# Reading the interface between a minibinder and a DUF6876 protein

The target, a DUF6876 domain-containing protein from Chryseobacterium sp.: MKNPGISANEFYNHLSGTEQYYTYFFGFVFTDGVKIIAEEEQCFWLIDCIVSYQLSEKFRQEEFQVWKLERVKETQFRLTATDGNNKVLATQDIPFSDFFFNEFTIWKEGNVLLLPIEH

The starting minibinder, 69 residues long: QPIRFEPSLDGISEEDQEEIRRLLAEARELLKENPGSEEMIAALNKLIQTYYYLLRKNGVEKPDFRFLQ

The site centers on a helical stretch of the target running from Phe44 to Leu55, bordered by strand and loop residues such as Phe25, Phe26, Gln42, Gln92, Phe96 and Asp98. The binder lays its second helix against this surface. All structures and changes in binding here come from computation, not experiment.

## The second helix and the loop leading into it

Binder Ile41, in the second helix, packs against target Tyr53 and Ser56. True or false: glutamate in place of Ile41 makes the design a weaker predicted binder.

Result: True, it becomes far weaker, and no reliable bound arrangement emerges. A charge probably pays heavily for shedding water against the tyrosine ring. The starting design stays.

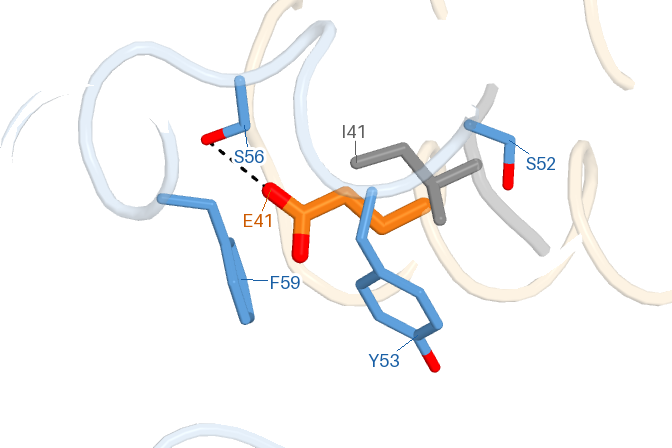
Glutamate in place of binder Ile41 near target Ser52, Tyr53, Ser56 and Phe59, with the old side chain gray, the new one orange and target residues blue. Only one of the repeated predictions is pictured each time, with dashes for its possible hydrogen bonds; the description keeps to bonds found in a majority of the models.

Binder Gly36, in a loop, grazes target Leu55 and Ser56. Does threonine in place of Gly36 strengthen or weaken the modelled complex?

Result: It weakens it, and the mutant is dropped. Threonine only grazes the same residues, so it may restrict the loop's backbone while offering nothing in return.

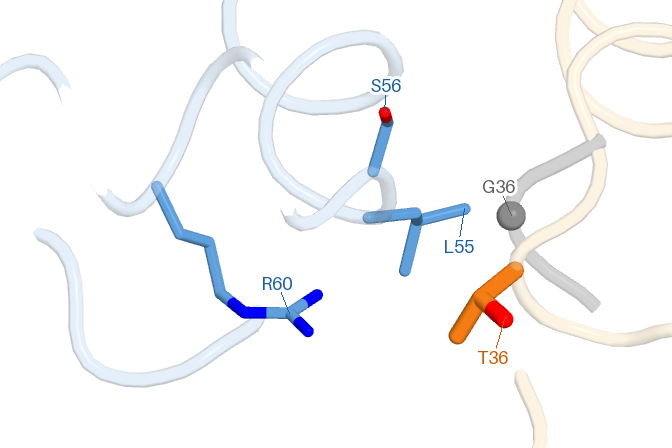
Threonine in place of binder Gly36, with target Leu55, Ser56 and Arg60.

Binder Ile41 rests on target Tyr53 and Ser56. Does threonine in place of Ile41 reduce the predicted affinity?

Result: Yes, it reduces it, so isoleucine stays. Threonine keeps Tyr53 but loses Ser56, while binder Gln69 picks up target Phe25. Although branched like isoleucine, threonine is smaller and more polar, and probably covers this patch less well.

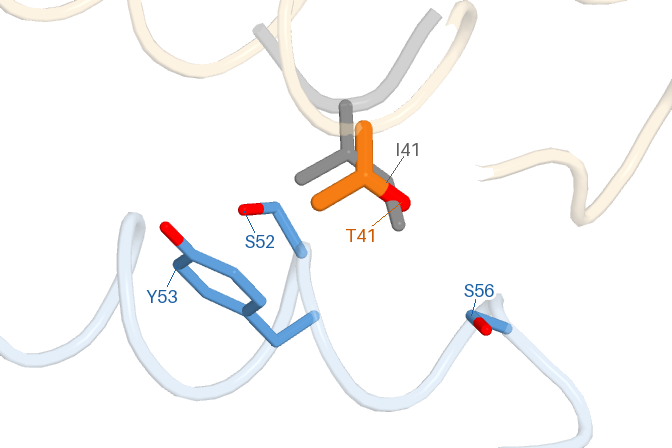
Threonine in place of binder Ile41, with target Ser52, Tyr53 and Ser56.

Binder Leu44, in the second helix, packs against target Ser52. Does valine in place of Leu44 compromise predicted binding?

Result: No, binding is essentially intact, though the mutant is not adopted. The shorter valine hardly reaches Ser52, suggesting that this contact contributes little.

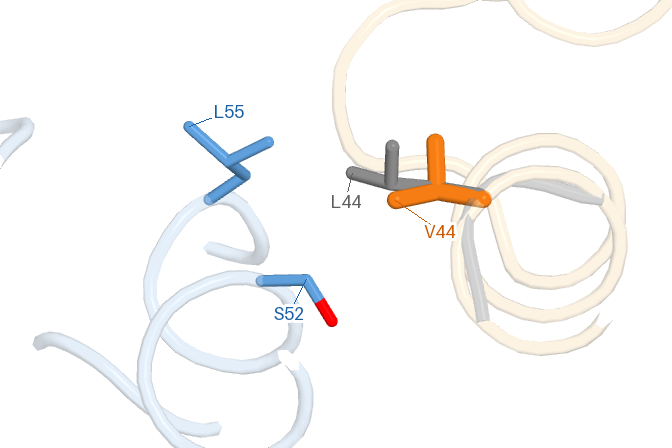
Valine in place of binder Leu44, with target Ser52 and Leu55.

Binder Ile48, midway along the helix, sits against target Trp45, Asp48 and Cys49. With leucine in place of Ile48, is the mutant expected to bind less or more avidly than the best design so far?

Result: Far less avidly, and it is discarded. Leucine retains only Asp48. Binder Met40 leaves target Leu55 and binder Leu68 leaves target Phe25, despite new contacts from binder Asn45 to target Gln92 and binder Phe67 to target Phe26. Leucine has isoleucine's size but branches farther from the backbone, so shape is the likely issue.

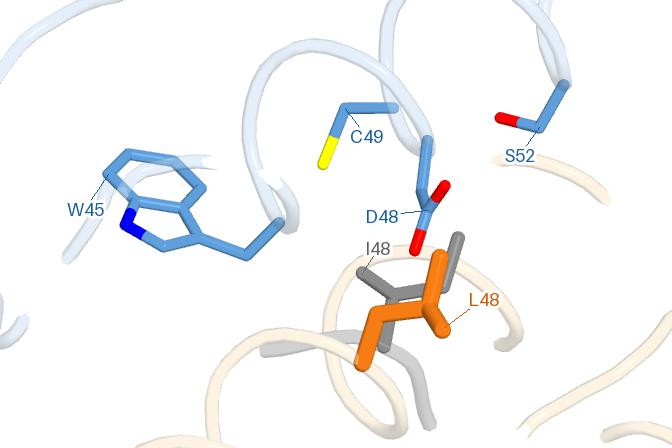
Leucine in place of binder Ile48, with target Trp45, Asp48, Cys49 and Ser52.

## The chain ends and the helix face

Binder Ile3, in the N-terminal loop, touches target Phe26 and Leu55. Is valine in place of Ile3 a neutral change for predicted binding?

Result: Yes, roughly neutral, and Ile3 is retained. Valine keeps Phe26 and trades Leu55 for Phe25, so either nonpolar side chain seems able to find a resting place here.

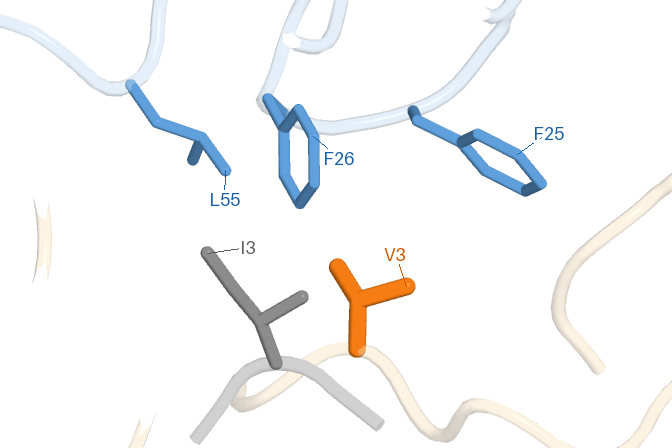
Valine in place of binder Ile3, with target Phe25, Phe26 and Leu55.

Binder Ile41 still lies on target Tyr53 and Ser56. True or false: lysine in place of Ile41 lowers the predicted binding strength.

Result: True, it falls sharply, with no dependable docked structure, and the mutant is set aside. Both charges fare badly and polar threonine also loses ground, which points to a need for nonpolar packing.

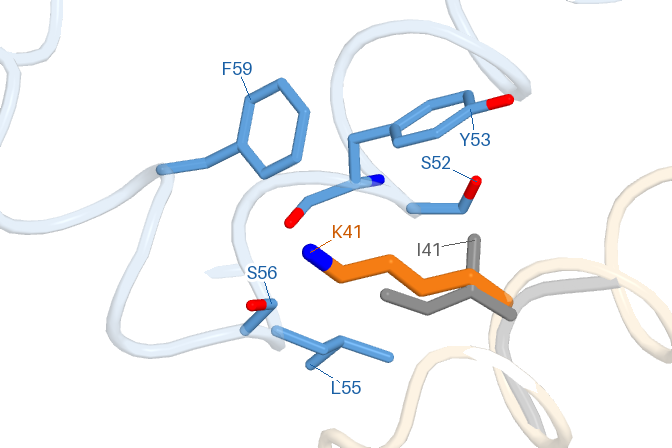
Lysine in place of binder Ile41, laid onto the earlier design's pose, with target Ser52, Tyr53, Leu55, Ser56 and Phe59.

Binder Leu68, in the C-terminal tail, packs against target Phe25. Does phenylalanine in place of Leu68 strengthen or weaken the computed complex?

Result: It does neither, and leucine stays. The ring keeps Phe25 and also reaches target Asp48, but an aromatic face presumably gains little beside a carboxylate.

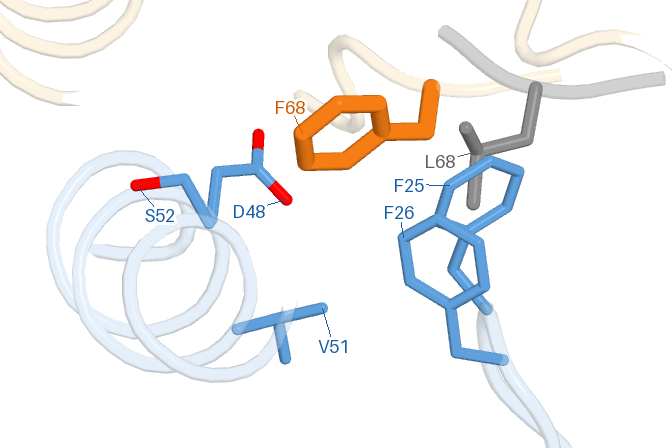
Phenylalanine in place of binder Leu68, with target Phe25, Phe26, Asp48, Val51 and Ser52.

Binder Asn45, in the second helix, hydrogen-bonds to target Ser52 and packs against Cys49 and Gln92. Does tyrosine in place of Asn45 reduce the expected affinity?

Result: Yes, greatly, so asparagine is kept. The mutant cannot be placed on the target with confidence. The large ring probably crowds a space suited to a small amide and forfeits its hydrogen bond.

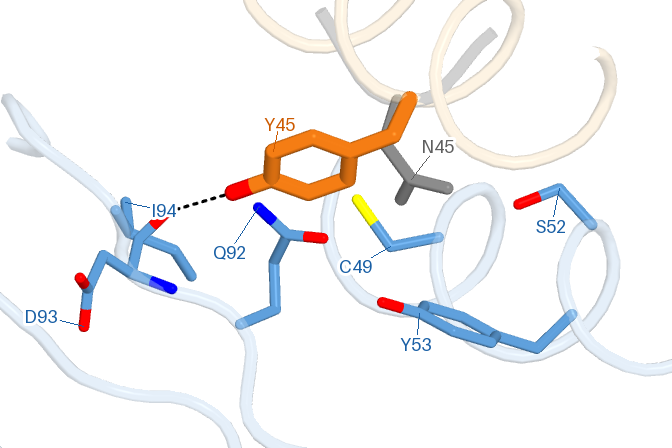
Tyrosine in place of binder Asn45, with target Cys49, Ser52, Tyr53, Gln92 and Ile94.

## The far end of the helix and the flanking loops

Binder Arg56, toward the end of the second helix, lies against target Gln42 and Asp98, hydrogen-bonding to the former and forming a salt bridge with the latter. Does histidine in place of Arg56 compromise predicted binding?

Result: It doesn't; it strengthens it, and this mutant becomes the best design so far. His56 packs against target Phe96, binder Lys62 takes over the salt bridge to Asp98, and binder Asn45 adds a hydrogen bond to target Gln92. The design appears to gain ring packing without giving up the charge pair.

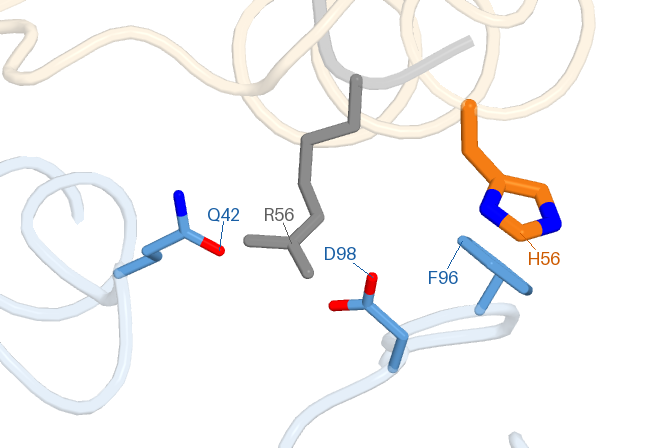
Histidine in place of binder Arg56, with target Gln42, Phe96 and Asp98.

Binder Phe67, in the tail, only brushes target Asp48. With methionine in place of Phe67, is the His56 design predicted to bind less or more avidly?

Result: Less avidly, so phenylalanine stays. Met67 settles on target Phe25 and binder Tyr52 gains target Ser97, but binder Leu68, Ile3 and Gln49 lose target Phe25, Leu55 and Ile94, respectively. Methionine may be displacing its neighbor from Phe25.

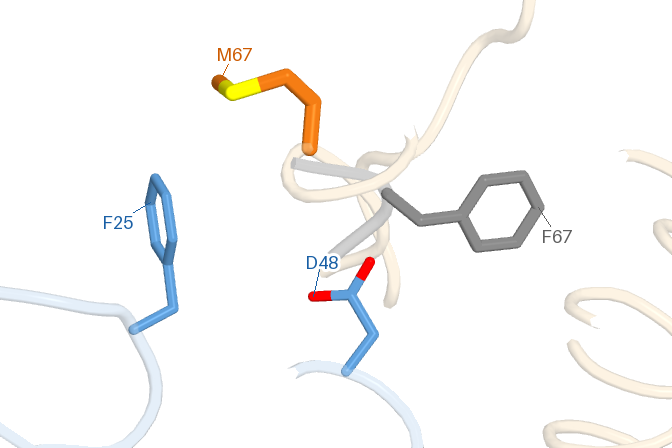
Methionine in place of binder Phe67, with target Phe25 and Asp48.

Binder Gly36 remains at the fringe of target Leu55 and Ser56. Is alanine in place of Gly36 neutral as far as modelled binding goes?

Result: No, it is detrimental and is not kept. Alanine still only skims those residues; binder Leu68 gains target Val51, while binder Met40 loses Leu55. Like threonine, it may cost backbone freedom without reaching anything useful.

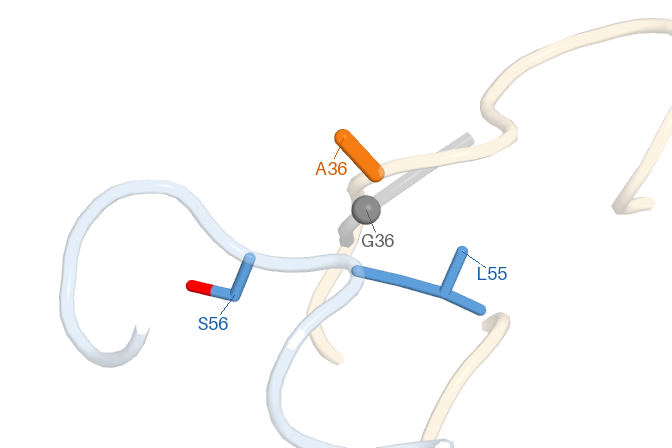
Alanine in place of binder Gly36, with target Leu55 and Ser56.

Binder Phe67 makes just a glancing contact with target Asp48. True or false: lysine in place of Phe67 makes the design a weaker predicted binder.

Result: False; its binding barely shifts, and the best design so far stands. Lysine finds no lasting target contact, while binder Ile3 loses target Leu55 and binder Leu68 loses Asp48. The ring seems dispensable, and unlike methionine, lysine does not compete for Phe25.

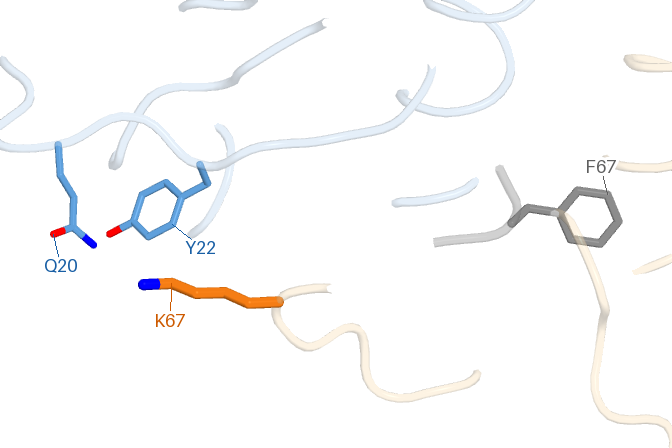
Lysine in place of binder Phe67, with the old binder laid onto the new pose and target Gln20 and Tyr22 drawn.

Binder Gly36 lies just within reach of target Leu55 and Ser56. Does arginine in place of Gly36 strengthen or weaken the predicted complex?

Result: It strengthens it greatly, and the mutation joins His56 in the best design so far. Arg36 packs against target Phe26 and Leu55, while binder Ile3 and Met40 give up Leu55. Binder Ile41 gains target Ser52, binder Lys62 hydrogen-bonds to the backbone of target Gln42, and the backbone of binder Leu68 bonds to target Asp48. Arginine's long side chain probably reaches nonpolar surface that alanine and threonine cannot, more than repaying the loss of glycine.

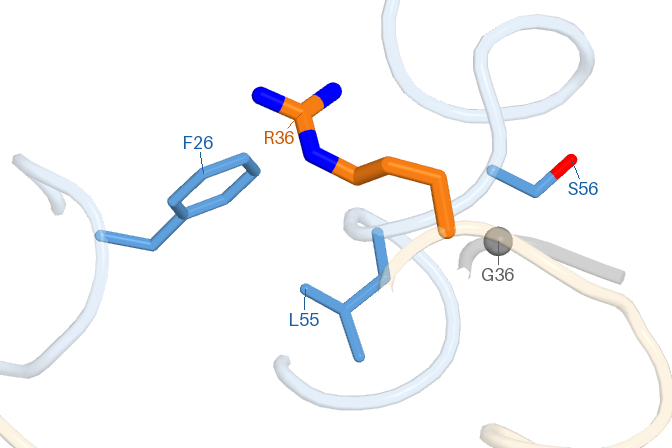
Arginine in place of binder Gly36, with target Phe26, Leu55 and Ser56.

Binder Gln69, at the C-terminus, now packs against target Tyr24 and makes a backbone-to-backbone hydrogen bond with Phe25. Does asparagine in place of Gln69 reduce the computed affinity?

Result: Yes, by a wide margin, so glutamine stays. Asn69 has no stable hold on the target. Binder Asn45 and Lys62 lose their hydrogen bonds to target Gln92 and Gln42, and binder Leu68 loses target Val51, although binder Ile3 gains target Phe26. The shorter side chain may fail to seat on Tyr24, loosening the tail.

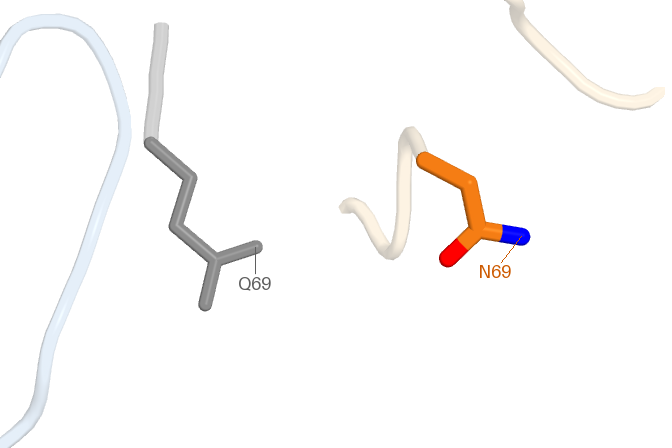
Asparagine in place of binder Gln69, with the old binder laid onto the new pose and no target residue close enough to draw.

Binder His56 rests on target Phe96. With Arg36 now present, does arginine in place of His56 compromise predicted binding?

Result: Yes, severely, and histidine is kept. Arginine recovers its Gln42 hydrogen bond and Asp98 salt bridge but leaves Phe96. Binder Lys62 loses Gln42 and binder Ile41 loses target Ser52, while binder Ile3 gains target Phe26. Arginine probably intrudes where Lys62 would otherwise sit, so an attractive salt bridge need not improve the whole interface.

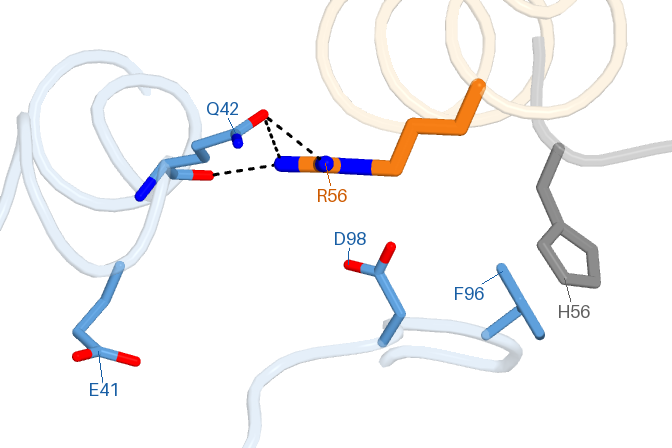
Arginine in place of binder His56, with target Glu41, Gln42, Phe96 and Asp98.

## What this target asks of a binder

The best design overall carries arginine in place of Gly36 and histidine in place of Arg56. Its interface is confidently modelled, and its predicted binding is far better than the starting design's.

Its sequence: QPIRFEPSLDGISEEDQEEIRRLLAEARELLKENPRSEEMIAALNKLIQTYYYLLHKNGVEKPDFRFLQ

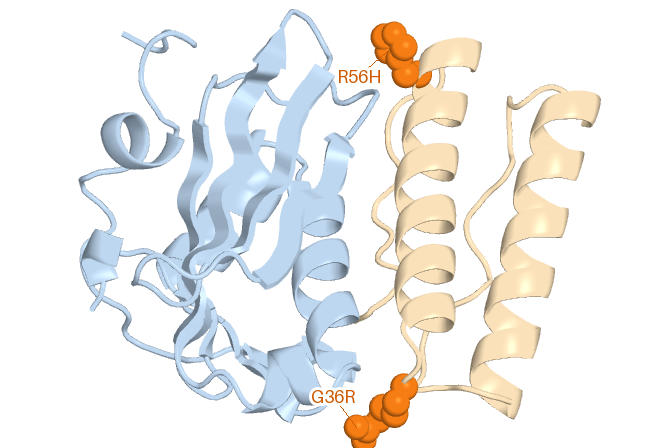
The whole final complex, with the target pale blue, the binder pale orange and the side chains that differ from the start as orange spheres.

Along the binder's helix, the predictions favor nonpolar Ile41 over target Tyr53, small polar Asn45 bonded to target Ser52 and Gln92, and the particular shape of Ile48 against target Trp45 and Cys49. At binder position 56 they favor histidine on target Phe96, leaving target Gln42 and Asp98 to binder Lys62. In the binder's loops, they favor the long reach of Arg36 toward target Phe26 and Leu55, and Gln69 holding the tail against target Tyr24 and Phe25.

Binder positions 3, 44 and 68 tolerate the nonpolar swaps tried, and position 67 accepts lysine but fares worse with methionine. The predictions argue against charged or polar residues at 41, a bulky ring at 45, leucine at 48, arginine at 56, alanine or threonine at 36, and a shorter amide at 69.